Student: The target is an anti-sigma factor antagonist from uncultured Sulfurovum sp.

Target sequence: MTKITQVENSKQIIVDIKRKKLDVSNMKALKDDILKVIGEENHHLIINLKEVEFIDSSGLSVLISVFKHLKTLEGSLELSALNEQPIELLEITQLDKIFTITEASN

Starting nanobody, numbered sequentially: QVQLQESGGGLVQAGGSLRLSCAVSGSVHGILFLDWYRQAPGKQRELVASLNFVDTPKYADSVKGRFTITRDNAKNTVYLQMNSLKPEDTAVYYCHALDLIIGSDRPAEHYWGQGTQVTVSS

The predicted pose of the binder on its target:
Amino acid sequence: MTKITQVENSKQIIVDIKRKKLDVSNMKALKDDILKVIGEENHHLIINLKEVEFIDSSGLSVLISVFKHLKTLEGSLELSALNEQPIELLEITQLDKIFTITEASN
Amino acid sequence: QVQLQESGGGLVQAGGSLRLSCAVSGSVHGILFLDWYRQAPGKQRELVASLNFVDTPKYADSVKGRFTITRDNAKNTVYLQMNSLKPEDTAVYYCHALDLIIGSDRPAEHYWGQGTQVTVSS
Repeated sequence: MTKITQVENSKQIIVDIKRKKLDVSNMKALKDDILKVIGEENHHLIINLKEVEFIDSSGLSVLISVFKHLKTLEGSLELSALNEQPIELLEITQLDKIFTITEASN
Repeated sequence: QVQLQESGGGLVQAGGSLRLSCAVSGSVHGILFLDWYRQAPGKQRELVASLNFVDTPKYADSVKGRFTITRDNAKNTVYLQMNSLKPEDTAVYYCHALDLIIGSDRPAEHYWGQGTQVTVSS
């Protein structure tokens, strides 16, 4: 479901989501995986969404929960490589004003 | 469904203060933004203050430093403290919520209160 990469000489961790959809069918397992990665030491996450073509409101709730958790740890969350539908979802919900969004190659 | 009810409007002299309240009901775990908007006669409705789901506020430039948005989760109420009021603050003030809808093809819905009048005399 996920692939974890530590950024060299950094406290940042890249979490690659290895699913085409984030929805109710996988949201709980994904949330648990990400929270375990954060643990006590990894407070600066980059979630790579390159493979994710669709997110519904259930999948979005995972990103919200992770953001809240990282804020309590004075950490950071970055979302990278968003496809068209996830971008539109963030715009409709106005979460594009809250999340840090970057492009890995562009 | 989210229901919003404003109170606390009224007539106040310039330089005075008012606190608006918005009682929030009907949603348990989905509100992304709680906001105050205002609409003066003949003008478009404008954002005044916004509180996101991690309680970070944002303000319109015209009210920055004078208005404060806060929330009391125990009372399910959002407040707008308005200090150093000016005649140009005269408007109907509306509470607004953007609520996340789990399991819907519409991921979020907008909800509005009925509004409360604020009148600032010179």

All structures here, and all verdicts on whether binding rises, falls or holds, are computed rather than measured.

Does mutating the binder's asparagine 52 to aspartate enhance affinity over the starting design?

Tutor: Yes, predicted affinity is greatly enhanced. This CDR2 position rests against target Ile98 before and after. Binder Ala108 gains contact with target Thr93, while binder Gly103 loses a backbone hydrogen bond to target Ser57. Aspartate adds negative charge at similar size, but the contacts don't explain so large a gain. This mutant becomes the running best.

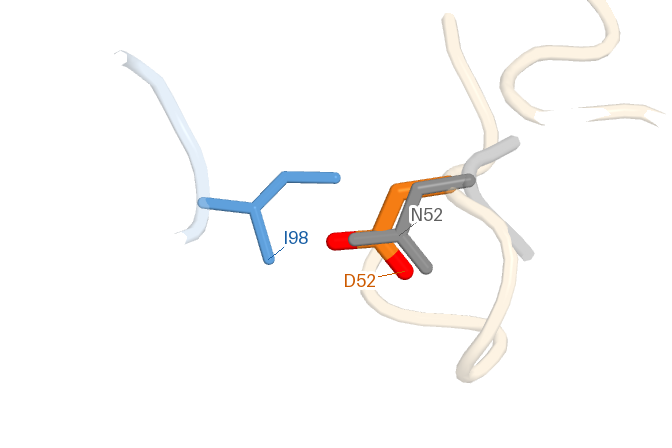
Asparagine 52 to aspartate beside Ile98, with the old side chain gray, the new one orange and target residues blue. Only one of the repeated predictions is pictured each time, with dashes for its possible hydrogen bonds; only those that persist from model to model count as bonds in the text.

Student: What do leucine 32 to isoleucine, phenylalanine 33 to isoleucine and phenylalanine 53 to tyrosine do to the complex's strength?

Tutor: They weaken it greatly in the prediction, leaving no reliable pose. In the running best, CDR1's Leu32 only grazes the target, but Phe33 lies against target Gln94 and Ile98. CDR2's Phe53 nestles among target Ile64, Phe67, Lys68, Leu95 and Ile98. That largely greasy patch may dislike a hydroxyl, though the three mutations can't be separated.

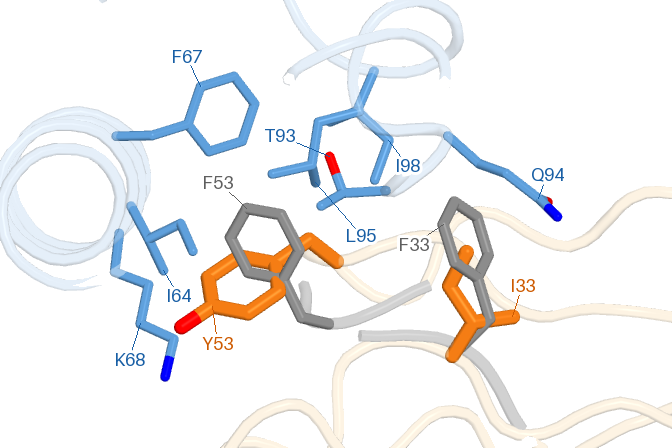
Phenylalanine 53 to tyrosine and phenylalanine 33 to isoleucine, overlaid on the earlier pose near target Phe67, Gln94 and Ile98.

Student: Do leucine 98 to tyrosine, isoleucine 102 to arginine and alanine 108 to methionine make the association less stable?

Tutor: Yes, it is predicted to be far less stable, with no trustworthy placement. All three lie in CDR3, where Leu98 meets target Thr93 and Gln94, Ile102 meets target Ser57, and Ala108 meets Thr93. Every replacement is larger, so crowding is plausible.

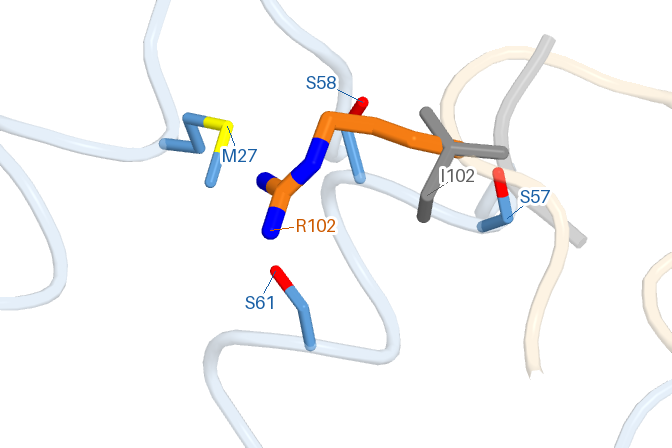
Isoleucine 102 to arginine, with target Met27, Ser57, Ser58 and Ser61.

Student: Which way does affinity move with lysine 58 to arginine and alanine 108 to valine?

Tutor: Upward, by the prediction. Arg58 in CDR2 brushes target Lys97, as lysine did, and now target Ile98 too. Val108 keeps the contact with target Thr93, perhaps covering it better, though the credit is shared. Binder Leu32 settles against target Leu95, binder Thr56 hydrogen-bonds to target Lys71, and binder Leu100 reaches target Ser57. Binder Pro107 leaves target Ile92 and Thr93. Both mutations join the running best.

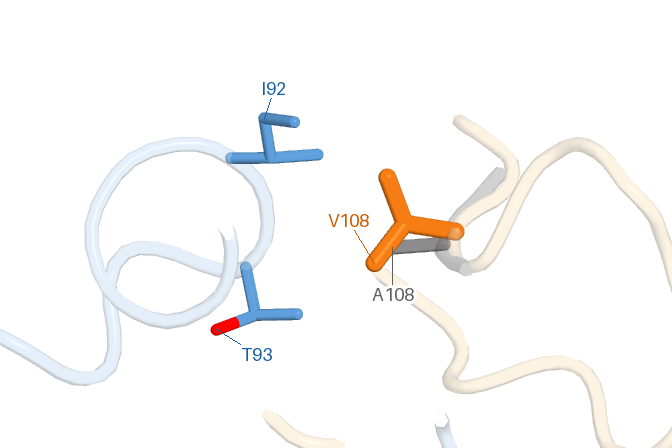
Alanine 108 to valine, with target Ile92 and Thr93.

Student: How would you characterise binding with phenylalanine 53 to arginine and isoleucine 102 to leucine?

Tutor: Severely impaired in the model, with the nanobody sitting differently. Arg53 holds no lasting contact, and position 102 moves from target Ser57 to target Leu95. Replacing the ring in that hydrophobic patch with a charge probably removes an anchor, although Leu102 may contribute.

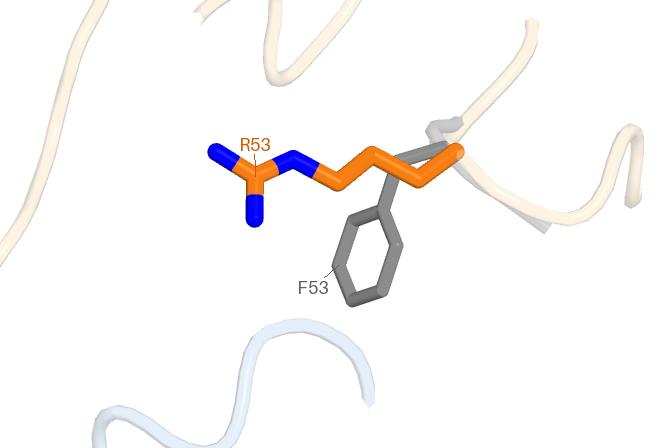
Phenylalanine 53 to arginine, with the old binder overlaid on the new pose and no target residue close enough to draw.

Student: If built, would a mutant with aspartate 52 to glutamate and valine 108 to histidine beat the running best?

Tutor: Probably not; it is predicted to fall far short, and its pose is unresolved. Asp52 sits against target Ile98, and Val108 against target Thr93. Glutamate keeps the charge but is longer, while histidine is bulkier and more polar than valine. Either could spoil a close fit.

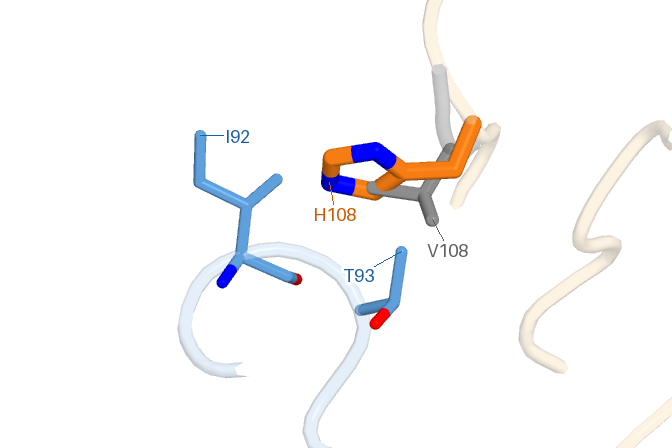
Valine 108 to histidine, overlaid on the earlier pose beside target Ile92 and Thr93.

Student: Do phenylalanine 33 to tyrosine, leucine 98 to tyrosine and proline 107 to serine enhance affinity?

Tutor: No, computed affinity is sharply diminished. Both tyrosines keep their predecessors' contacts and add hydrogen bonds to the target backbone, Tyr33 at Gln94 and Tyr98 at Ile92. Binder Gly103 and Ser104 also bond to target Ser57. However, Ser107 gives up proline's contact with target Leu89, and binder Thr56 loses its bond. The new bonds may not repay the cost of shedding water, or CDR3 may miss proline's rigidity.

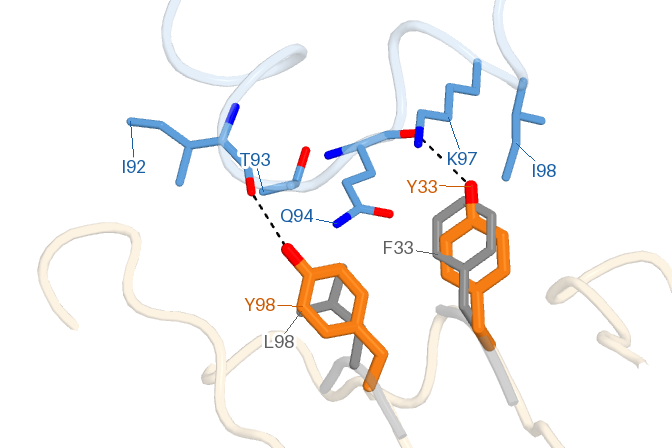
Phenylalanine 33 and leucine 98 each to tyrosine, with target Ile92, Thr93, Gln94, Lys97 and Ile98.

Student: What do leucine 32 to threonine and valine 108 to leucine do to the complex?

Tutor: They are predicted to weaken it drastically, and no dependable pose emerges. Threonine offers less hydrophobic surface where Leu32 meets target Leu95, and leucine may be too long where Val108 meets target Thr93. Methionine, histidine and leucine at 108 all accompany large predicted losses, hinting at limited room, but none comes alone.

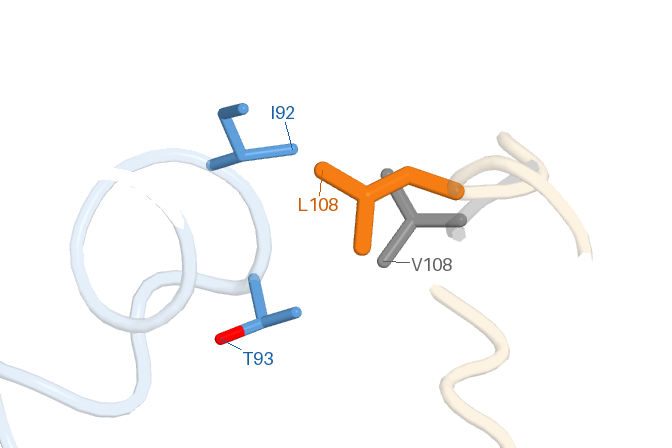
Valine 108 to leucine, overlaid on the earlier pose near target Ile92 and Thr93.

Student: Is the association less stable with arginine 58 to glutamine, leucine 98 to serine and histidine 110 to lysine?

Tutor: Yes, the model makes it less stable. Gln58 loses arginine's light touch on the target, and Ser98 no longer holds target Thr93 and Gln94. Lys110 in CDR3 skims Gln94 just as histidine did. Losing leucine's packing seems the likeliest cost, even though binder Gly103 regains its bond to target Ser57.

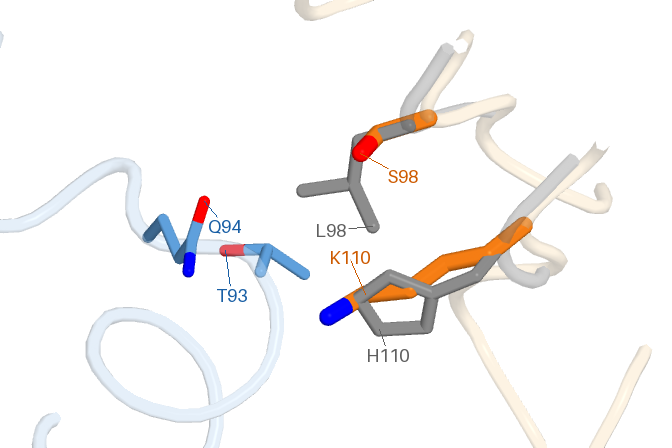
Leucine 98 to serine and histidine 110 to lysine, with target Thr93 and Gln94.

Student: Where does affinity go with phenylalanine 53 to leucine, isoleucine 101 to valine and proline 107 to tyrosine?

Tutor: Downward, as predicted. Leu53 keeps target Phe67, Lys68 and Ile98 but misses Ile64 and Leu95, suggesting that it underfills the patch. Val101 in CDR3 loses the backbone hydrogen bond to target Ser57. Tyr107 adds target Asp56 and Ser57 to its Leu89 contact, but binder Leu32 and Thr56 lose their holds.

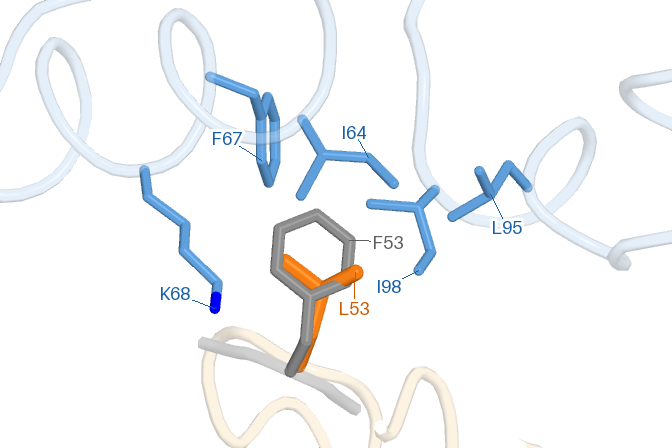
Phenylalanine 53 to leucine, among target Ile64, Phe67, Lys68, Leu95 and Ile98.

Student: How does binding fare with aspartate 52 to glycine and histidine 110 to serine?

Tutor: Predicted binding is badly impaired, with no convincing pose. His110 only skims target Gln94, so I suspect position 52 more. Glycine removes the side chain against target Ile98 and may loosen CDR2 right beside Phe53.

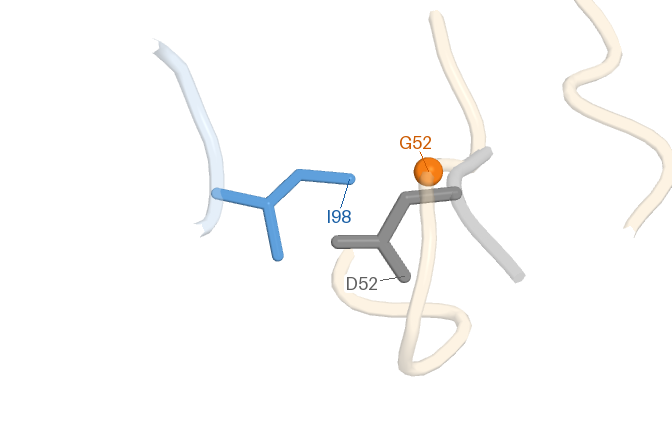
Aspartate 52 to glycine, overlaid on the earlier pose next to target Ile98.

Student: Would isoleucine 101 to phenylalanine with histidine 110 to arginine outdo the running best?

Tutor: Probably not; it is expected to fall short. Phe101 keeps the backbone bond to target Ser57, and Arg110 still just brushes target Gln94, so neither larger side chain finds a new partner. Binder Gly103 bonds to Ser57, but binder Leu100 leaves it and binder Thr56 releases target Lys71, perhaps reflecting small loop shifts.

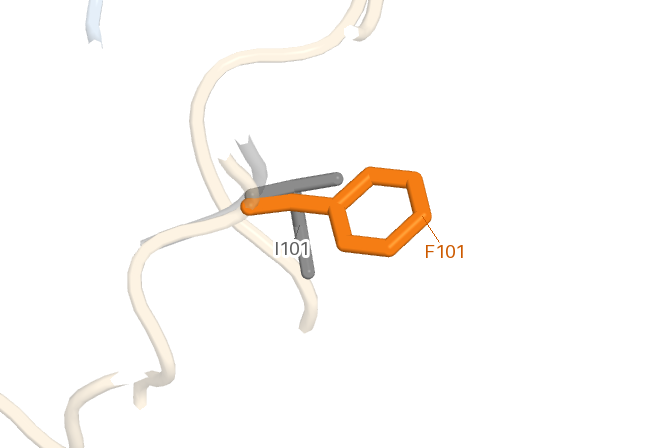
Isoleucine 101 to phenylalanine, with no target residue near enough to draw.

Student: Do aspartate 99 to arginine, isoleucine 101 to leucine and aspartate 105 to arginine enhance affinity?

Tutor: Yes, modelled affinity is enhanced. CDR3 positions 99 and 105 have no persistent target contact before or after, and Leu101 keeps the backbone bond to target Ser57. The contacts therefore don't explain it. Two charge reversals could alter longer-range electrostatics or the loop's shape, but that is conjecture. All three mutations enter the running best.

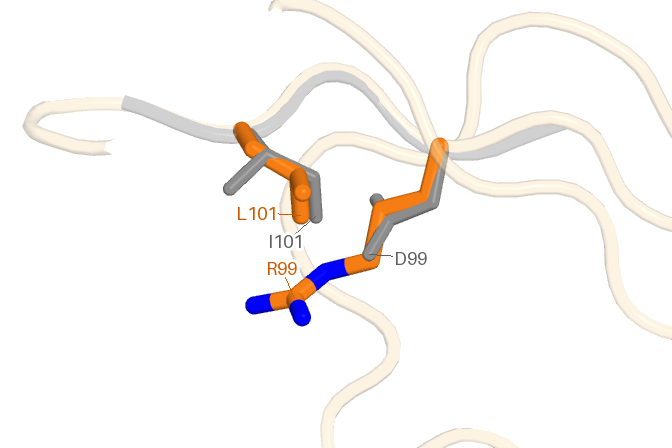
Isoleucine 101 to leucine and aspartate 99 to arginine, with no target residue in drawing range.

Student: What do phenylalanine 33 to tyrosine, leucine 101 to threonine and valine 108 to threonine do to binding strength?

Tutor: They weaken it, according to the prediction. Tyr33 again bonds to the backbone of target Gln94, while Thr101 and Thr108 keep their links to target Ser57 and Thr93. The only contact lost is binder Val54's with target Lys68. Each mutation adds a hydroxyl, so partly burying polar groups may be the cost.

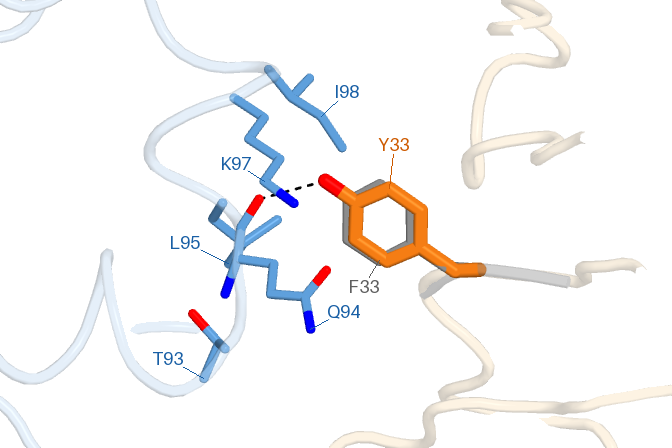
Phenylalanine 33 to tyrosine, with target Thr93, Gln94, Leu95, Lys97 and Ile98.

Student: Does phenylalanine 33 to isoleucine alone destabilise the association?

Tutor: Yes, it is computed to be less stable. Ile33 still touches target Gln94 but no longer reaches target Ile98. With nothing else mutated, this suggests that hydrophobicity is not enough here, and that the ring's reach matters.

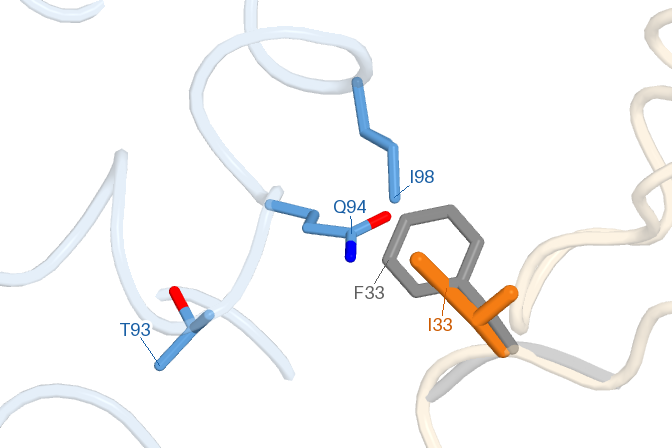
Phenylalanine 33 to isoleucine, beside target Thr93, Gln94 and Ile98.

Student: Which way does affinity move with leucine 32 to methionine and phenylalanine 33 to leucine?

Tutor: Steeply downward, in the model. Leu33 also keeps target Gln94 and loses target Ile98. Met32 trades firm contact with target Leu95 for glancing touches on Ile64, Leu95 and Ile98. Binder Leu100 and Pro107 lose target Ser57 and Leu89 respectively, so loosening CDR1 may unsettle CDR3, despite binder Gly103 regaining its bond.

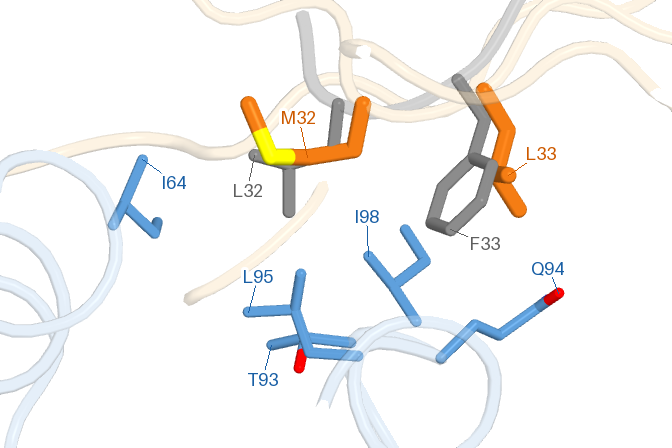
Phenylalanine 33 to leucine and leucine 32 to methionine, with target Ile64, Thr93, Gln94, Leu95 and Ile98.

Student: Which design is best overall?

Tutor: The one carrying Asp52, Arg58, Arg99, Leu101, Arg105 and Val108. It is predicted to bind far better than the start, with a confidently modelled interface.

Its sequence: QVQLQESGGGLVQAGGSLRLSCAVSGSVHGILFLDWYRQAPGKQRELVASLDFVDTPRYADSVKGRFTITRDNAKNTVYLQMNSLKPEDTAVYYCHALRLLIGSRRPVEHYWGQGTQVTVSS

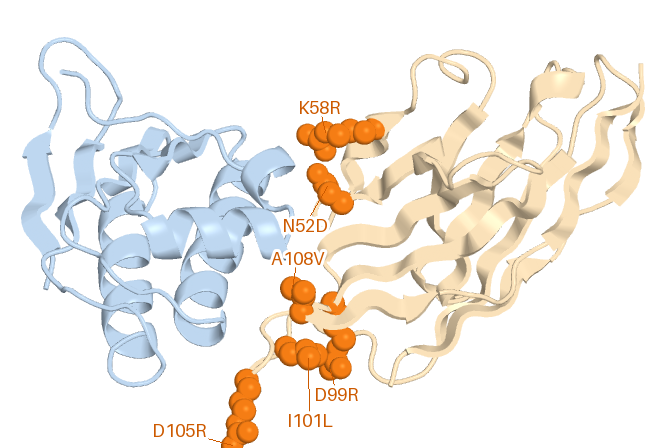
The final complex, with the target pale blue, the binder pale orange and side chains differing from the start as orange spheres.

Student: So what does this target want from a binder?

Tutor: The predictions favor hydrophobic cover for its mostly helical face. Binder Phe53 fills the patch of target Ile64, Phe67, Lys68, Leu95 and Ile98, with binder Val54 alongside. Binder Phe33 spans target Gln94 and Ile98, and binder Leu32 covers target Leu95. Aspartate is favored at binder position 52, the only gain traced to a single mutation.

In CDR3, they favor Leu98 and a compact Val108 against target Thr93, Pro107 against target Leu89, and Leu100, Ile102 and the backbone of Leu101 at target Ser57. Arginines at 58, 99 and 105 accompany predicted gains without firm contacts.

They disfavor losing either phenylalanine ring, enlarging position 108 beyond valine, and trading hydrophobic side chains for polar ones, even when a hydrogen bond results. Most of these warnings come from combined mutations, so they remain inferences.